# Fitting a minibinder to plastin-3

The binder covers a patch of helices and loops on a calponin-homology domain of human plastin-3, an actin-bundling protein. This surface mixes nonpolar and charged side chains, and the 69-residue minibinder faces it with its second and third helices.

Target sequence: KANDDIIVNWVNRTLSEAGKSTSIQSFKDKTISSSLAVVDLIDAIQPGCINYDLVKSGNLTEDDKHNNAKYAVSMARRIGARVYALPEDLVEVKPKMVMTVFACLMGRGM

Starting binder: MVDYSGMTDEETVRYATEEVEKYLKEAEEADPGSELARFLKAVLEDLENYEREGVNIREVIAALYVYFD

Folding the sequences together gives this model.
């Protein structure tokens, strides 16, 4: 849908301009389950706010994914975005909940 | 979804609260444990507390639009 493209393009442009290597192809993109794109986006919006020592990367266990998602939700709220998703919505990549996360971060970052 | 563009925050909250209450009742009747019911409960809480908690109403409405679009 048209709103999907607007948000996805903004997310990817924001990540790229901040020097992040992550991107998303859609709100169904399974790479979202790691929460690395969400964490990177939060840091792009408010540089320096993310403690990357708390963020697991590489080959993640399910516990790693949940811990990353919990941190992402907490930090999205800390920088002032509303978060309606649970951490498990990010890990499971529930498209509608994922889209609300990115929409609210876009509202904070614009 | 009702088009809230051009409304004040107070008008937006009033109409959105009524709309979300209706959707939440329907969602709970269908499946009270659903993602939809959980989402609508959280949205309604923000709408009911917006003045006290400093909620950005346009952000809440954007979440509703993307969820139902």
């Amino acid at each position: 849908k048209a709103n999907d493209d607007i948000i996805v393009n903004w997310v990817n442009r924001t990540l790229s301009e901040a020097g992040k290597s992550t991107s998303i192809q859609s709100f169904k993109d399974k790479t979202i389950s790691s929460s690395l794109a969400v964490v990177d986006l939060i840091d792009a919006i408010q540089p320096g706010c993310i403690n990357y020592d708390l963020v697991k990367s590489g080959n993640l266990t399910e516990d790693d994914k949940h811990n990353n998602a919990k941190y992402a939700v907490s930090m999205a709220r800390r920088i002032g975005a509303r978060v309606y998703a649970l951490p498990e919505d990010l890990v499971e990549v529930k498209p509608k909940m994922v889209m609300t996360v990115f929409a609210c971060l876009m509202g904070r970052g614009m | 979804m009702v088009d809230y563009s051009g409304m004040t925050d107070e008008e937006t909250v009033r109409y959105a609260t009524e709309e979300v209450e209706k959707y939440l009742k329907e969602a709970e009747e269908a499946d009270p444990g659903s993602e939809l019911a959980r989402f609508l409960k959280a949205v309604l809480e923000d709408l009911e507390n917006y003045e006290r908690e400093g909620v950005n109403i346009r952000e809440v409405i954007a979440a509703l639009y993307v969820y139902f679009d």

All structures, and the direction of every shift in binding, come from computation and have not been checked by experiment. Each mutant is built on and compared with the reference, meaning the best design so far.

## The contact faces of helices 2 and 3

What does E35R+F39I+E59M do to the starting design?

Result: It ranks far worse. In the reference, binder Phe39 rests against target Tyr84, Met97 and Thr100, binder Glu35 touches Met97, and binder Glu59 hydrogen-bonds to the target's Arg82 backbone. The mutant cannot be placed reliably. Losing the aromatic ring is a plausible cause, though no change is isolated.

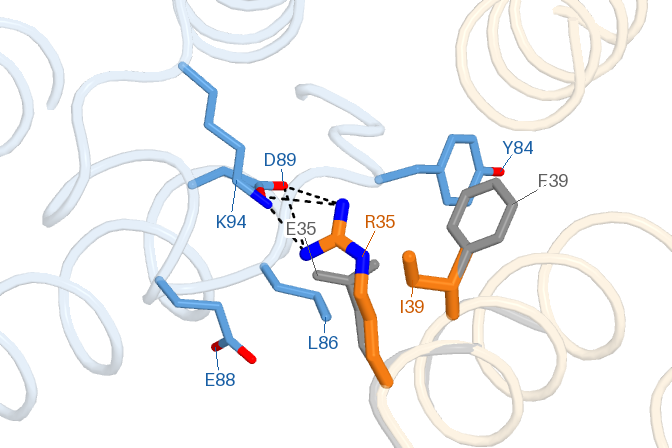
E35R and F39I near target Tyr84, Leu86 and Asp89, with the old binder laid onto the new pose, old side chains gray, new ones orange and target residues blue. Here and below, any dashes link polar atoms that lie close in one sampled model; the text goes by what most predictions agree on, which may be fewer bonds.

How does T8S+E59L+A62L fare?

Result: It comes out slightly ahead in the prediction and becomes the reference. Binder Leu59 gives up the backbone hydrogen bond and lies against target Arg82 and Gly107, while binder Leu62 reaches target Ala103, which alanine did not. Binder Tyr67 also loses a backbone hydrogen bond, and position 8 stays off the interface. The added nonpolar contact may outweigh the lost bonds.

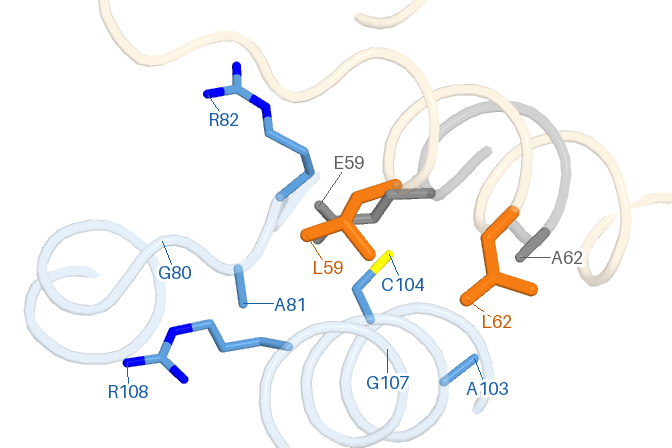
E59L and A62L beside target Arg82, Ala103 and Gly107.

Does V43I+Y65L+D69A help or hurt?

Result: This mutant ranks worse. Binder Ile43 meets target Tyr84 as valine did. Target Asn3, however, loses its hydrogen bond from binder Asp69 and a light touch from Tyr65, which may cost more than new contacts elsewhere repay.

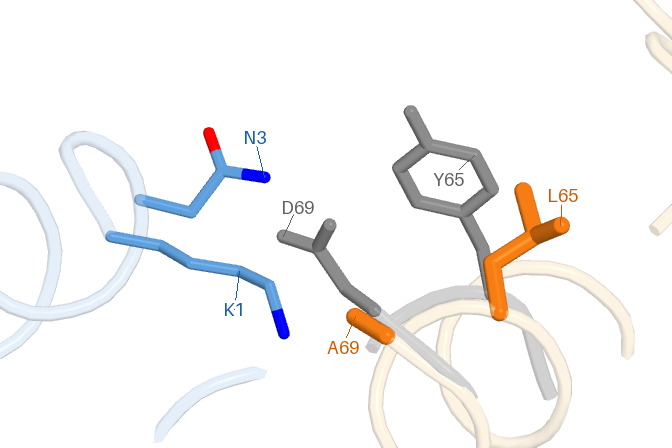
D69A and Y65L with target Lys1 and Asn3.

What follows from L59N+V60W+V66L?

Result: The set is predicted to be severely damaging, and no dependable bound position emerges. In the reference, binder Val60 grazes target Arg82 and Tyr84, and binder Val66 fits against target Met99, Thr100 and Ala103. Enlarging both may crowd the interface, while asparagine removes the binder's nonpolar surface at 59.

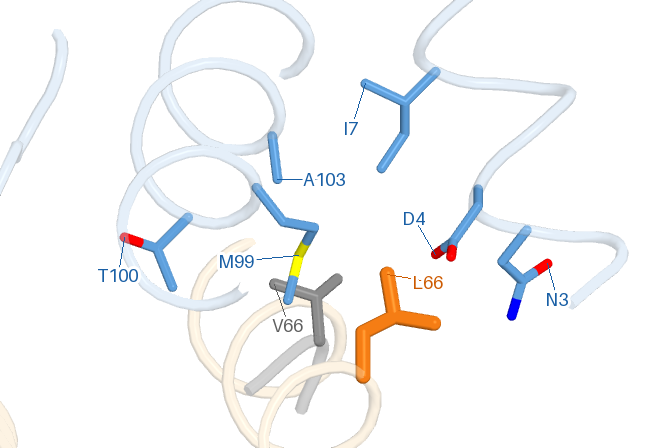
V66L among target Ile7, Met99, Thr100 and Ala103.

## Around target Tyr84

Where does M1T+A42I+V55Y land?

Result: It comes out far behind in the prediction, with its placement uncertain. Binder Ala42 originally sits against target Tyr84, so branched isoleucine may not fit. Tyrosine at binder position 55, where valine skims target Arg82, could also interfere.

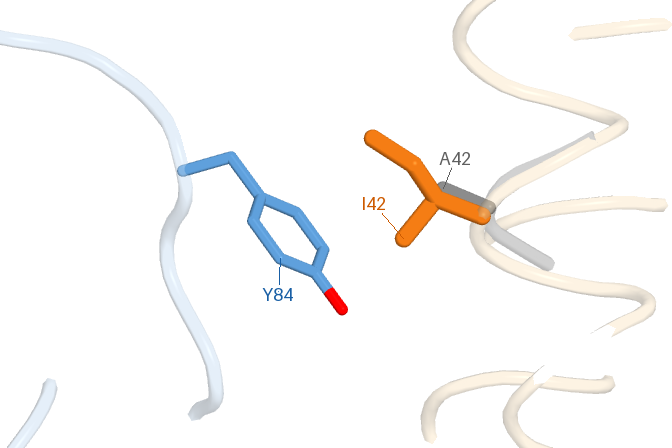
A42I and target Tyr84, with the old binder laid onto the new pose.

How does the binder respond to E35Q+F39W+Y67E?

Result: It ranks worse and docks differently. All three binder positions leave target Met97. Gln35 moves to target Lys70, Trp39 lies against target Tyr84 and Leu86, and Glu67 pairs with target Lys94 while approaching the like charges of Glu88 and Asp89. The original aromatic pair probably helps set the binder's orientation.

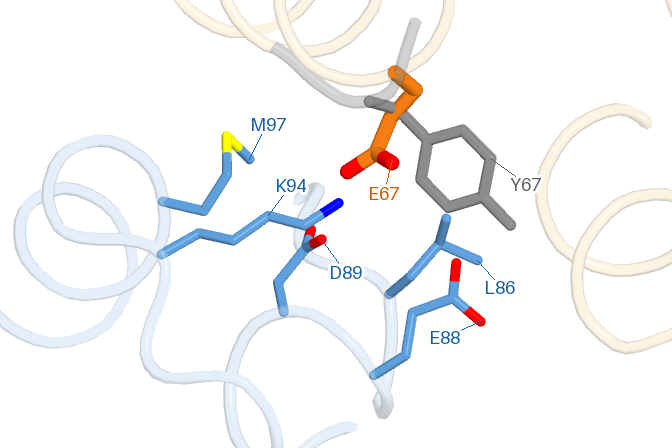
Y67E near target Glu88, Asp89 and Lys94, with the old binder overlaid on the new pose.

What would you expect from F39I+V60D+Y67F?

Result: These changes are predicted to be highly damaging, leaving no trustworthy complex. The binder loses the Phe39 ring that met target Tyr84 and Met97, loses the Tyr67 hydroxyl, and gains a charge at 60 that may be costly to bury. Their shares of the damage cannot be separated.

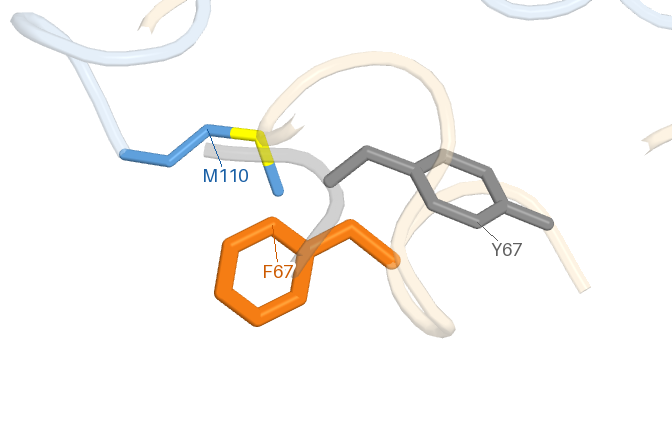
Y67F and target Met110, with the old binder superimposed on the new pose.

And from T17A+A30E+A42Q?

Result: This mutant ranks far worse. The binder shifts, and its residue 42 exchanges target Tyr84 for Arg77. Neither helix 1 position contacts the target, suggesting that glutamine is too large for the space beside Tyr84.

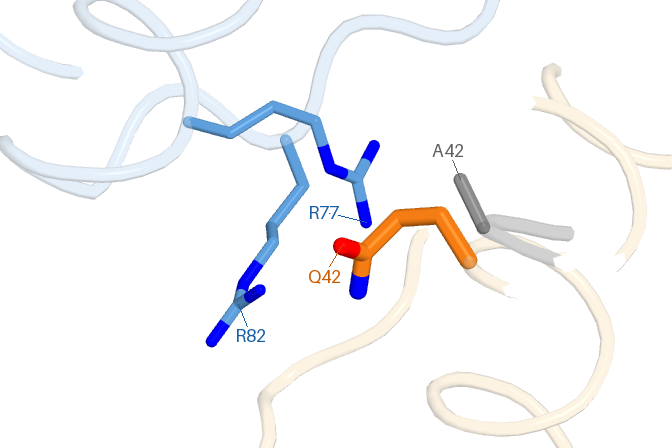
A42Q near target Arg77 and Arg82, with the old binder laid onto the new pose.

Which way does A42G+V55I+D69S move the design?

Result: It is predicted to be advantageous and becomes the reference. Binder Gly42 eases away from target Tyr84, and binder Ile55 settles against target Arg82, which valine only brushed. Binder Ser69 keeps a backbone hydrogen bond to target Lys1 but loses the bond to Asn3, so that bond appears dispensable. Extra room at 42 or fuller packing at 55 could explain the gain.

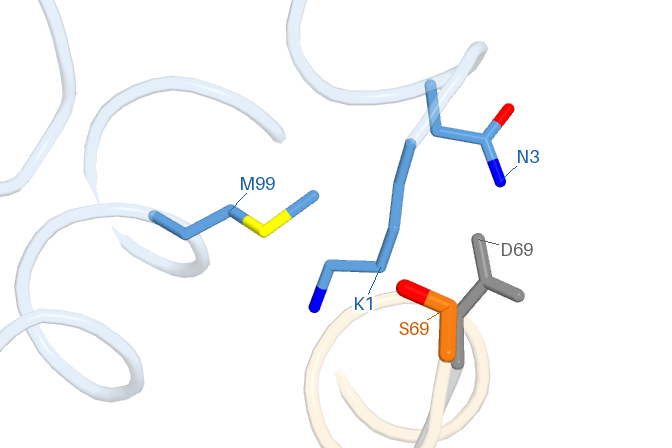
D69S with target Lys1, Asn3 and Met99.

## The outer surface and helix 3

What is the effect of E28L+E48R+F68M?

Result: The mutant ranks slightly better and is carried forward as the reference. None of these binder positions makes lasting contact with the target before or after, so contacts do not explain the gain.

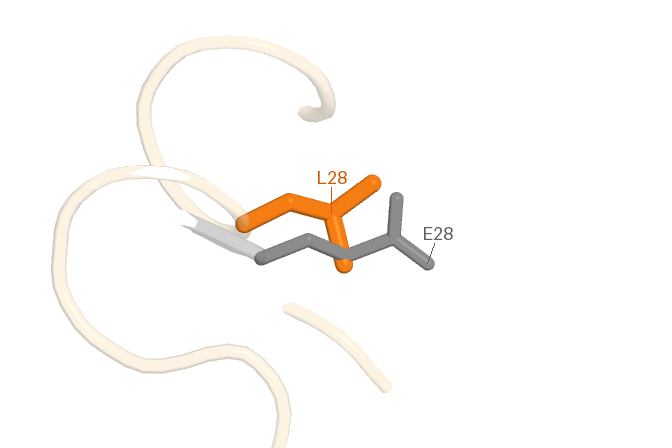
E28L, with no target residue near enough to draw.

How does R48L+Y65K+V66A compare?

Result: It is predicted to be tolerated, ranking about level, and the reference stays. Binder Lys65 loses tyrosine's hydrogen bond to target Asn3. Binder Ala66 still meets target Met99 and Thr100, but both it and Leu62 let go of target Ala103. A new contact between binder Leu59 and target Ala81 may compensate.

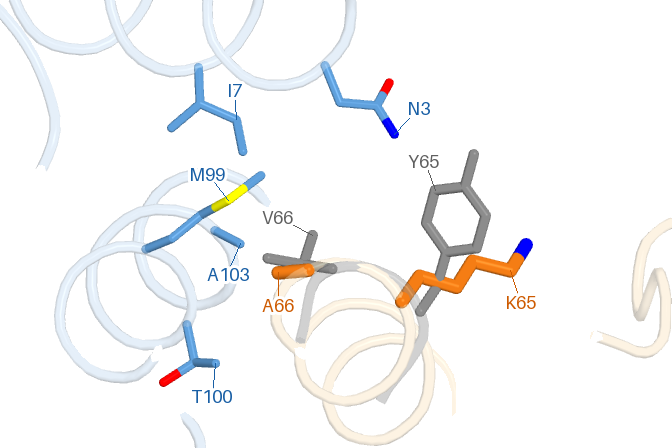
V66A and Y65K beside target Asn3, Met99, Thr100 and Ala103.

## Along target Arg82 and Asn3

What happens with E35Q+L59Q+V60I?

Result: It comes out behind in the prediction. Binder Gln35 removes a like-charge pairing with target Asp89, and binder Gln59 adds packing and hydrogen bonds to the backbone of target Gly80 and Arg82. Binder Ile60 only grazes target Tyr84. These contacts do not explain the decline, although taking an amide out of water has a cost.

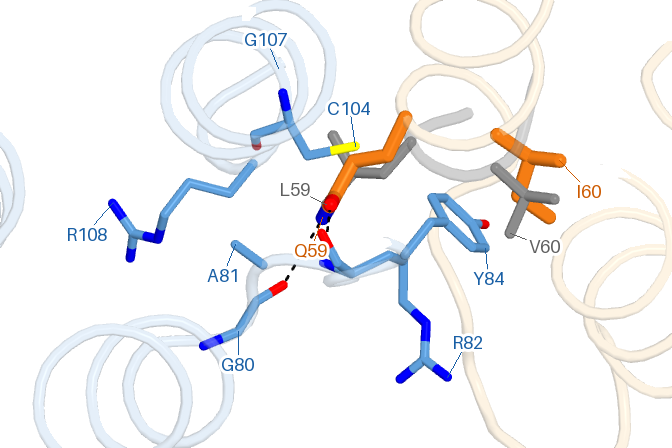
L59Q and V60I near target Gly80, Arg82 and Tyr84.

Where does R58F+L59E+V66A rank?

Result: It ranks worse. Binder Glu59 regains its hydrogen bond to the target's Arg82 backbone but leaves Gly107, which binder Phe58 hardly reaches. Of valine's three target partners, binder Ala66 keeps only Met99. Since V66A appeared in a tolerated mutant, partly burying a charge at 59 is a reasonable suspect.

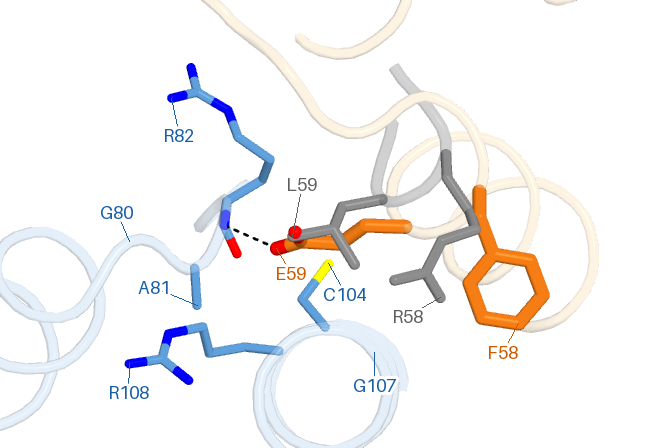
L59E and R58F beside target Arg82, Cys104 and Gly107.

What does E19D+R58F+Y65L bring?

Result: It comes out about even in the prediction and is not kept. Binder Leu65 drops tyrosine's contacts with target Asn3, while binder Leu59 gains target Ala81 and Cys104. The binder's Asp19 and Phe58 add little or no contact. Again, its Tyr65 seems replaceable.

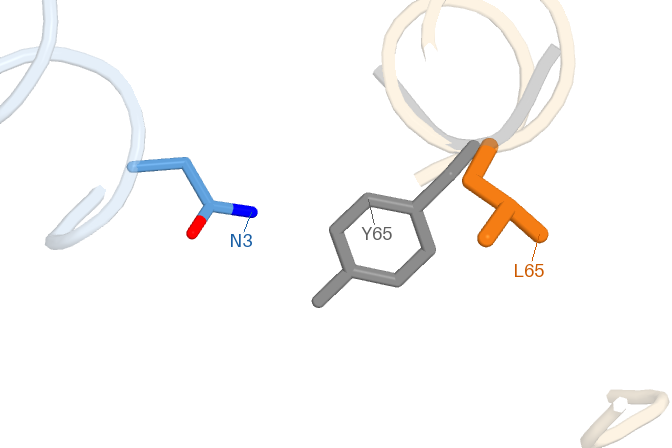
Y65L and target Asn3.

How does D46Y+V60D+Y65G turn out?

Result: The combination is predicted to be very damaging, with no reliable docking. It removes binder Asp46, which forms a salt bridge with target Arg82 and a hydrogen bond with Tyr84. That loss may matter, but the binder also takes on a charge at 60 and a glycine that could loosen helix 3.

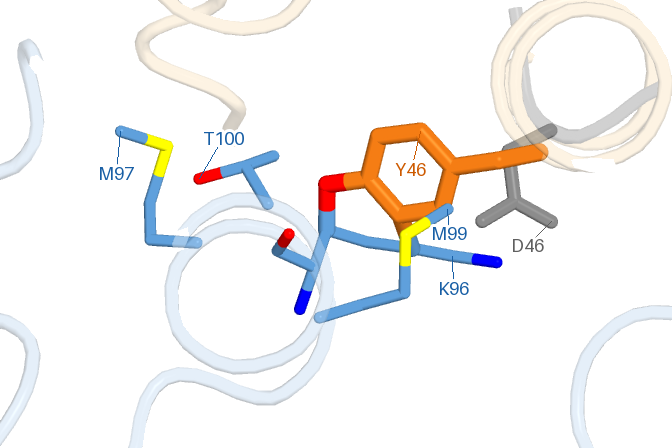
D46Y near target Lys96, Met97 and Thr100, with the old binder overlaid on the new pose.

What comes of G42A+L59Q+L64Y?

Result: It ranks about the same, so the reference stands. Binder Ala42 restores contact with target Tyr84, binder Gln59 hydrogen-bonds to the backbone of target Arg82 and Cys104, and binder Tyr64 stays clear. Glutamine can thus be tolerated at 59, perhaps when its bonds repay the cost of burial.

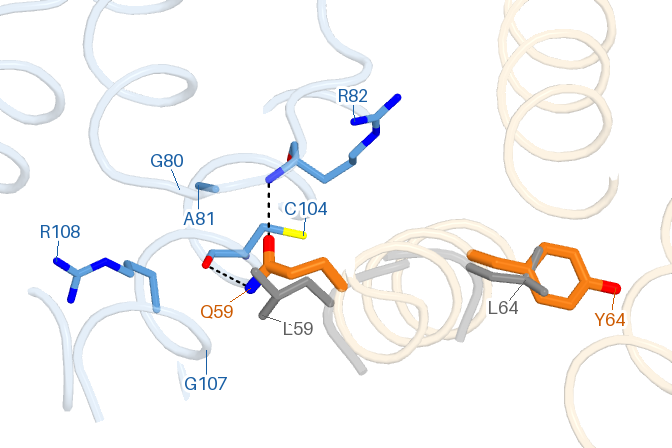
L59Q and L64Y with target Arg82, Cys104 and Gly107.

## The whole interface

The best design carries T8S+E59L+A62L, A42G+V55I+D69S and E28L+E48R+F68M. It ranks far better than the start, and its interface is predicted with confidence.

Final binder: MVDYSGMSDEETVRYATEEVEKYLKEALEADPGSELARFLKGVLEDLRNYEREGINIRLVILALYVYMS

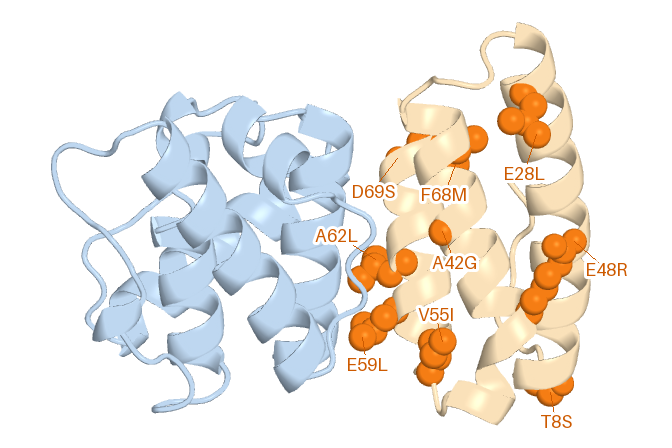
The final complex, with the target pale blue, the binder pale orange and side chains that differ from the start as orange spheres.

The predictions favor a binder that surrounds target Tyr84 with aromatic Phe39, compact Val43 and Ala63, and glycine or alanine at 42. Binder Asp46 and Arg38 supply salt bridges to target Arg82 and Asp89, respectively. Nonpolar Ile55, Leu59 and Leu62 on the binder cover target Arg82, Gly107 and Ala103, while its Val66 and Tyr67 lie along the target helix bearing Met97 and Thr100. Binder position 65 appears forgiving.

Because the changes came in groups, the warnings are inferences. The predictions disfavor binders with bulk at 42, replacements for Phe39, Asp46 or Tyr67, a charge at 59, or a charged or very large residue at 60. Extra hydrogen bonds alone do not ensure better predicted binding.